The site on this DUF4402 domain-containing protein poses two chemical problems at once: strand edges whose backbone groups need hydrogen-bond partners, and hydrophobic side chains between them that need cover. A 66-residue minibinder meets it with one long strand and two helices. All structures and outcomes here are computational predictions from a structural model, likely but not verified by measurement.

Target sequence: MKALFVFLGLFCSWCSQANIIHNADLSFGTIIVADPSVASSVVVSPGGGTSSSGSIHVIKKGHPAELLLESFPAGVYLNISTDLLNDQLAHSNLITAGKLSVTKLHHPARVFTDRDGRARLLIGGTLQSQASAALYVDGQYATTVSIEVSY

Starting binder: QQEPGPNPNTLRIEAQASFFMFFGKEYIAVLKDGSLSPEERERRLAEIAKRLEAEVDRRMAALAQQ

Each step alters the incumbent, the best design so far, and is compared with it. Replacements are always in the binder.

## Step 1: Gln16→Arg

Gln16, in mid-strand, shares backbone hydrogen bonds with target Leu26 and Phe28 and rests against Ser27 and Ala142. With arginine, the design scores far below the start. The model cannot place this variant reliably, so contacts offer no explanation, although a long, charged side chain may disturb strand pairing.

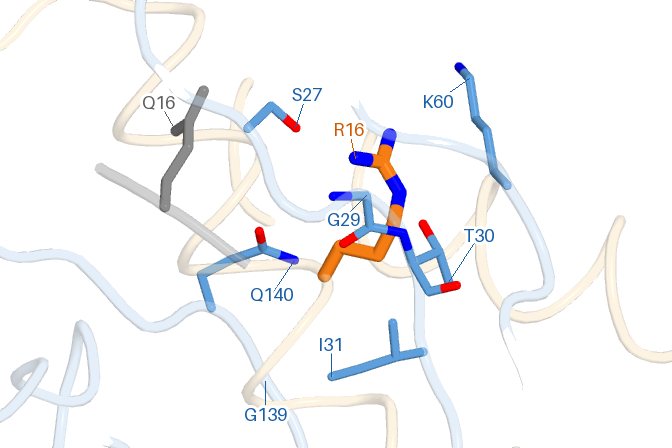
Overlay of Gln16→Arg, with the old side chain gray, the new one orange, and target residues including Ser27, Thr30 and Gln140 blue. Throughout, dashed lines are the polar contacts of just the one model drawn; the text counts only contacts that most of the models share.

## Step 2: Glu53→Ile

On the second helix, Glu53 hydrogen-bonds to target Thr30 and lies against Lys60. Isoleucine gives a predicted loss. The binding geometry becomes uncertain, perhaps because a hydrocarbon side chain can neither keep that bond nor complement the lysine's charge.

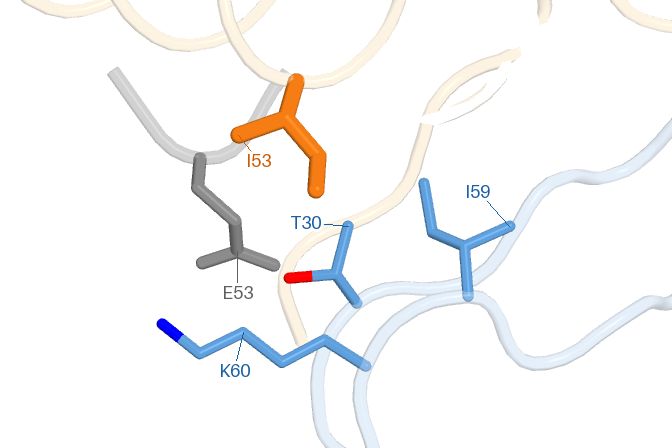
Glu53→Ile with target Thr30, Ile59 and Lys60.

## Step 3: Arg12→Val

Arg12 reaches from the strand to target Leu85 and Thr144. The valine variant is a poorer predicted binder. Val12 only grazes Thr144, and the binder shifts, rearranging its helix contacts. Valine generally suits strands but seems too short here.

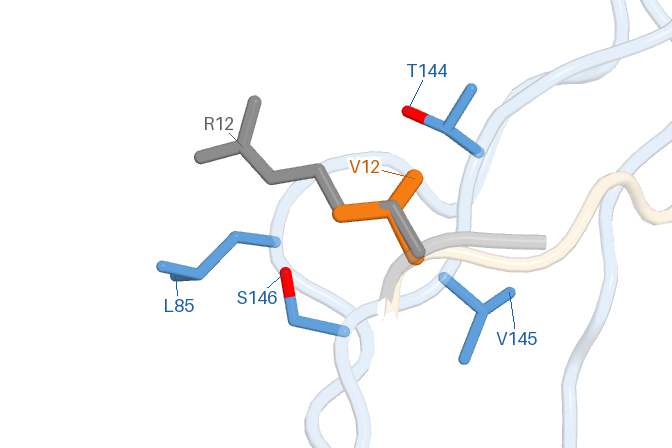
Arg12→Val with target Leu85, Thr144 and Ser146.

## Step 4: Ala17→Asn and Phe20→Trp

Ala17 pairs with the backbone of target Tyr141, while Phe20 pairs with target Ile31 and touches Thr30. Together the replacements bring a large predicted loss. No dependable arrangement emerges. A polar amide facing hydrophobic residues could be responsible, as could the larger ring.

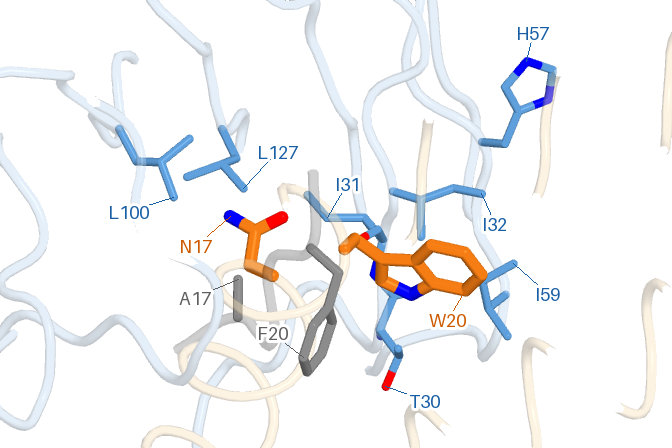
Overlay of Ala17→Asn and Phe20→Trp with target Thr30, Ile31, Leu100 and Leu127.

## Step 5: Met21→Ile

Near the strand's end, Met21 touches target Pro36 and Tyr136, and its backbone hydrogen-bonds to Asp138. Isoleucine makes a better predicted binder, which becomes the incumbent.

Ile21 nestles among target Ile31, Tyr136 and Tyr141 and pairs with the backbone of Gly139. Binder Phe19 held that place before, which implies that the strand has slid by two residues, giving its other positions new partners too. A branched, strand-favoring side chain that fits this hydrophobic pocket may stabilize the new register.

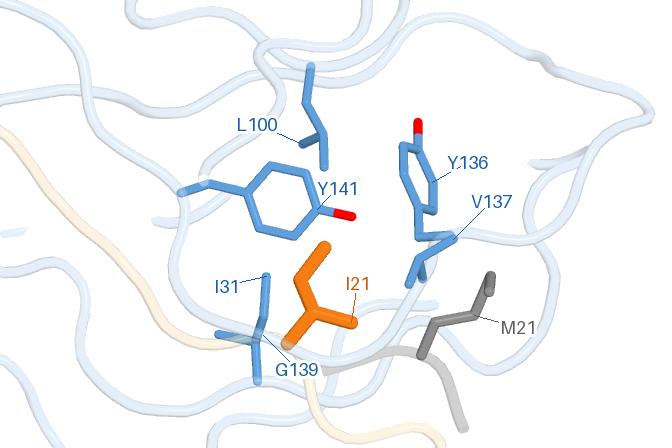
Overlay of Met21→Ile with target Ile31, Tyr136, Gly139 and Tyr141.

## Step 6: Phe23→Gln

Phe23, in the loop after the strand, offers only a backbone hydrogen bond to target Asp138. The glutamine variant scores above the incumbent and is carried forward. Gln23 keeps that bond and adds one to the backbone of target Tyr136. The amide probably helps by satisfying a polar group that a phenyl ring cannot.

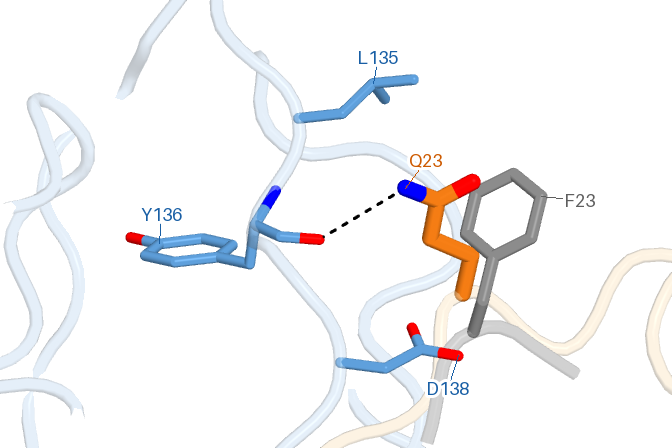
Phe23→Gln with target Leu135, Tyr136 and Asp138.

## Step 7: Ala49→Met

Ala49, on the second helix, is just within reach of target Ile59. The result with methionine is a predicted loss, so alanine stays. Met49 presses against Ile59, while binder Glu53 loses contact with target Lys60. Confining a flexible side chain may cost more than it returns, but the contacts do not settle the cause.

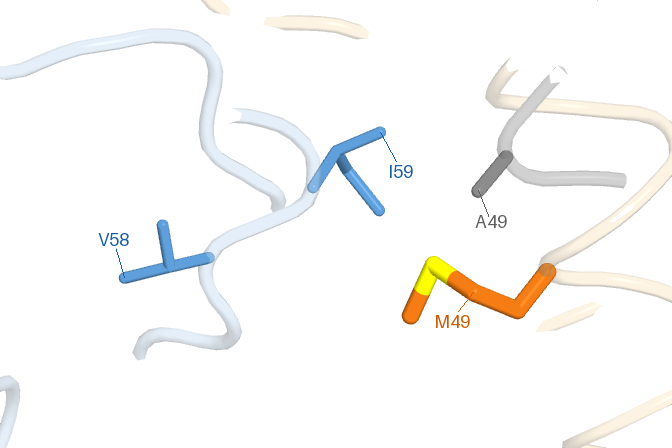
Ala49→Met with target Val58 and Ile59.

## Step 8: Phe22→Tyr

Phe22 now lies against target Thr30 and Asp138 and pairs with the backbone of Ile31. Adding a hydroxyl yields a poorer predicted binder. Tyr22 retains the pairing but loses both side-chain contacts, suggesting that the hydroxyl is hard to accommodate. A new hydrogen bond from binder Gln2 to target Asn19 does not compensate.

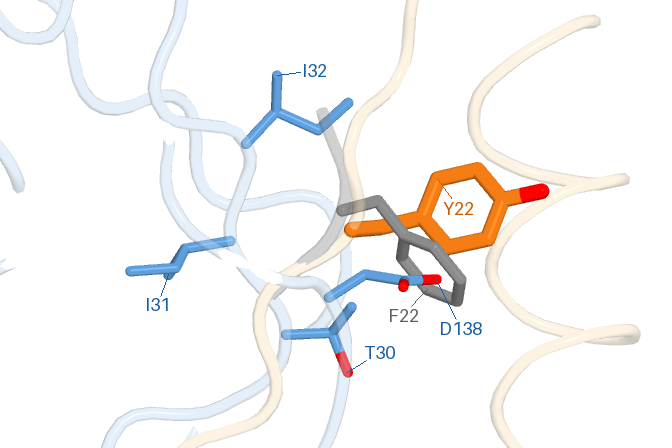
Phe22→Tyr with target Thr30, Ile31 and Asp138.

## Step 9: Ala15→Ile and Ser18→Trp

In mid-strand, Ala15 touches target His22, and Ser18 touches target Ala142. The double replacement scores level with the incumbent and is not kept. Ile15 meets target Ala65, Leu67 and Ile147, and Trp18 spreads over target Asp25, Ser27, Gln140 and Ala142, with backbone pairing intact. Contacts lost by binder Leu11 and Arg12 may offset the added packing.

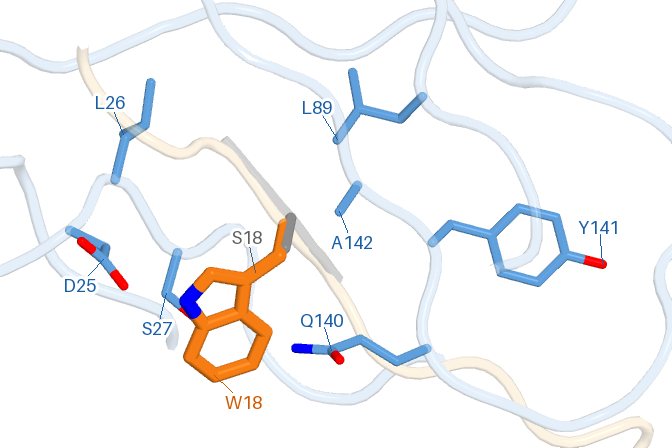
Ser18→Trp with target Asp25, Ser27, Gln140 and Ala142.

## Step 10: Leu31→Phe

Leu31, on the first helix, leans on target His57. Predicted binding hardly changes with phenylalanine, and leucine remains. The ring contacts target Ala34, Asp35 and Ser55 instead, while binder Gln23 loses its bond to target Tyr136 and binder Gln2 gains hydrogen bonds. This looks like an even trade.

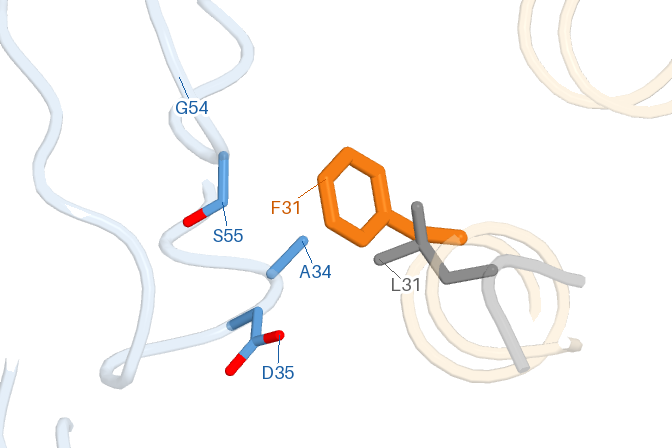
Overlay of Leu31→Phe with target Ala34, Asp35 and Ser55.

## Step 11: Thr10→Trp and Ala49→Ile

Thr10 begins the strand beside target Glu148 and Ser150, and Ala49 brushes target Ile59. There is no clear predicted gain or loss, so the incumbent stands. Trp10 adds a hydrogen bond to Glu148 and Ile49 settles against Ile59, but binder Leu11, Arg12 and Glu53 each lose a contact. The replacements could be individually neutral or could cancel.

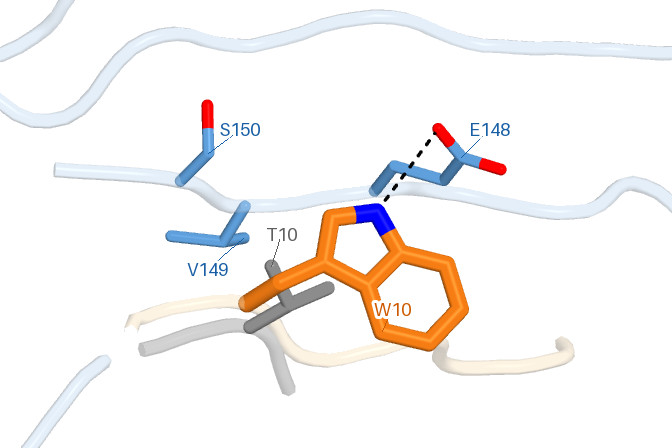
Thr10→Trp with target Glu148, Val149 and Ser150.

## Step 12: Glu14→Arg and Phe19→Val

Glu14 touches target Thr144, while Phe19 sits among target Phe28, Ile31, Leu89, Leu100, Leu127 and Tyr141. This pair produces a predicted gain, and both replacements enter the incumbent.

Arg14 spans target Leu85 and Thr144, as binder Arg12 did in the starting register. Val19 keeps contact with target Phe28, Ile31 and Leu127 and still pairs with the backbone of Tyr141. Arginine's reach may help, or valine may relieve crowding, but neither can be credited alone.

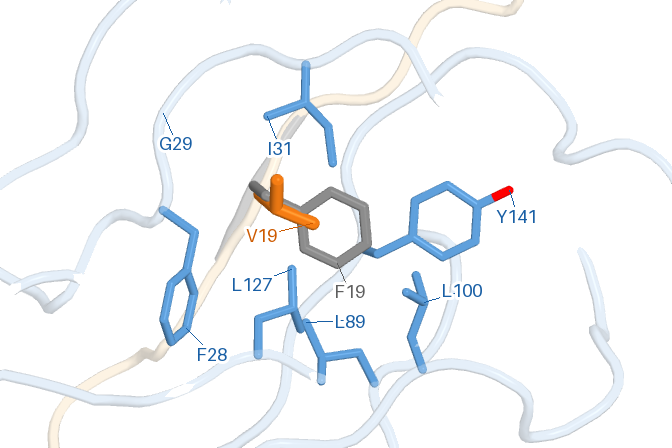
Phe19→Val with target Phe28, Ile31, Leu127 and Tyr141.

## Step 13: Asn9→Phe

Just before the strand, Asn9 hydrogen-bonds to the backbone of target Tyr151 through both its own backbone and its side chain. The phenylalanine variant scores about the same and is set aside. Phe9 keeps the backbone bond and the packing against Tyr151, so the amide's bond appears dispensable.

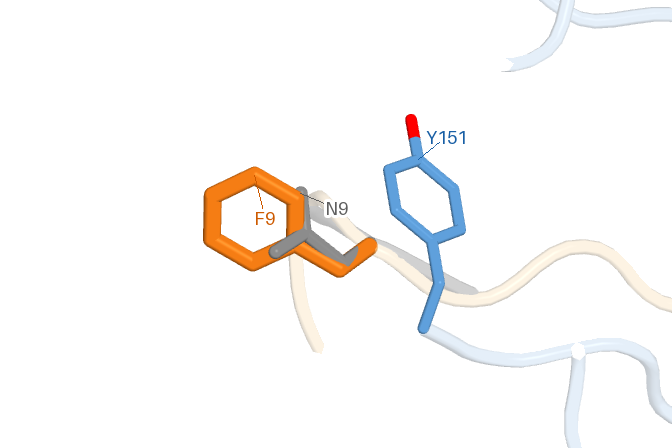
Asn9→Phe with target Tyr151.

## Step 14: Arg14→Met

Arg14 lies across target Leu85 and Thr144. Methionine leaves predicted binding essentially unchanged, and arginine is retained. Met14 touches target Thr144 and Ser146, which suggests that a long side chain can serve here without a positive charge.

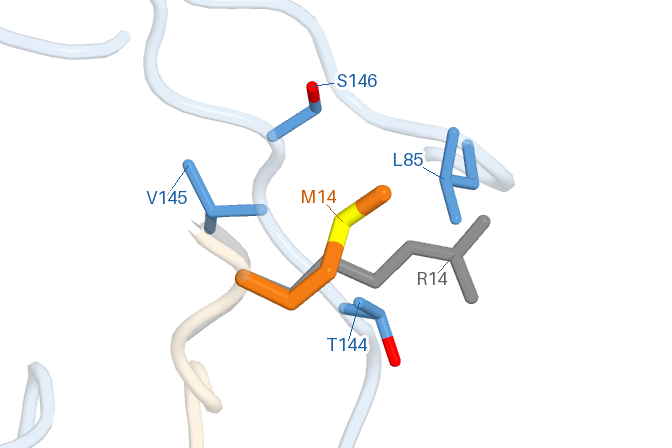
Arg14→Met with target Leu85, Thr144 and Ser146.

## Step 15: Val19→Ala

Val19 faces target Phe28, Ile31 and Leu127. Trimming it to alanine gives a comparable predicted binder, and valine stays. Ala19 loses those contacts but preserves the backbone bond to target Tyr141, while binder Glu53 gains a hydrogen bond to target Thr30. Pairing may matter more at this position than filling the pocket.

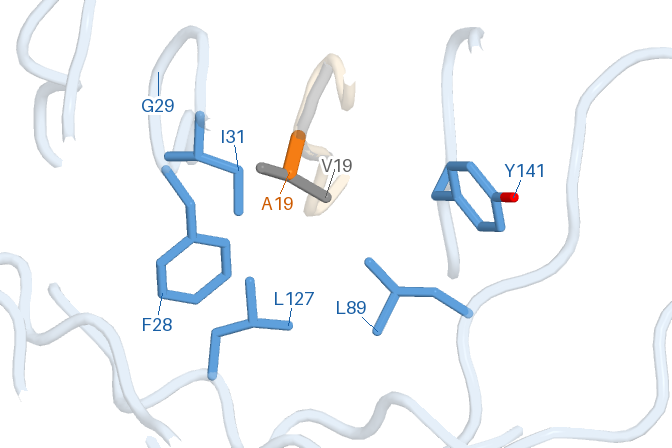
Val19→Ala with target Phe28, Ile31, Leu127 and Tyr141.

## Step 16: Phe20→His

Phe20 pairs with the backbones of target Gly29 and Ile31 and covers Thr30, Gly139 and Gln140. With histidine, the design scores below the incumbent. His20 keeps the pairing but gives up target Gln140, and binder Leu11, Phe22 and Gln23 also lose contacts. The smaller, more polar ring probably covers this surface less well.

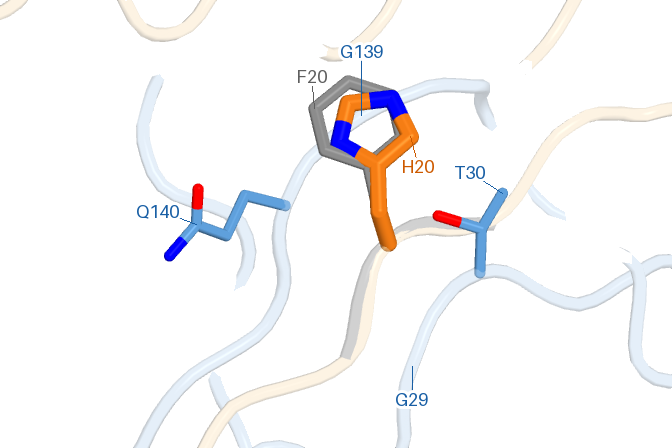
Phe20→His with target Gly29, Thr30, Gly139 and Gln140.

## The final design

The best design is the one from step 12, carrying Glu14→Arg, Phe19→Val, Met21→Ile and Phe23→Gln. It is a far better predicted binder than the start, and its interface is modelled with confidence.

Final binder: QQEPGPNPNTLRIRAQASVFIFQGKEYIAVLKDGSLSPEERERRLAEIAKRLEAEVDRRMAALAQQ

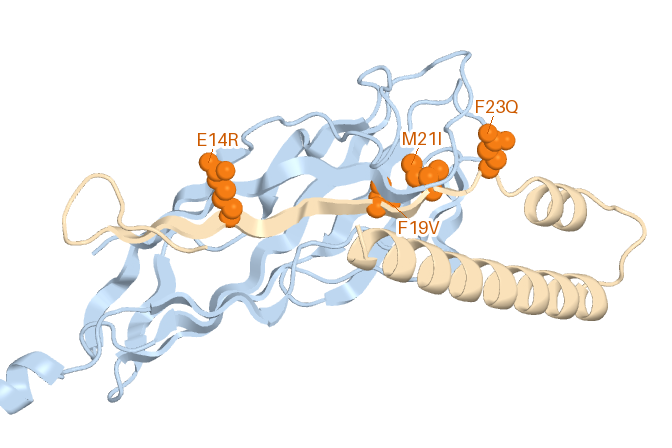
The final complex, with the target pale blue, the binder pale orange, and side chains that differ from the start as orange spheres.

## What this target wants

The predictions favor a strand that pairs with both target edges, Leu26 to Ile31 on one side and Gly139 to Tyr151 on the other. Hydrophobic binder residues Leu11, Ile13 and Ile21 anchor it, with isoleucine preferred to methionine at 21. Nearby, the model favors phenylalanine at binder positions 20 and 22 and a hydrogen-bonding glutamine at 23. Binder Tyr27 and Ile28 add helix packing around target Ile32.

Other binder positions appear more tolerant. Position 14 accepts long arginine or methionine, position 19 needs no more than valine or alanine, and position 9 takes asparagine or phenylalanine. Extra bulk at 10, 15, 18 and 31 brings no predicted gain in the combinations tried.

The predictions argue against more polar rings at 20 and 22, and against methionine at 49. In the starting register, they also disfavor arginine at 16, valine at 12, isoleucine at 53, and asparagine at 17 combined with tryptophan at 20.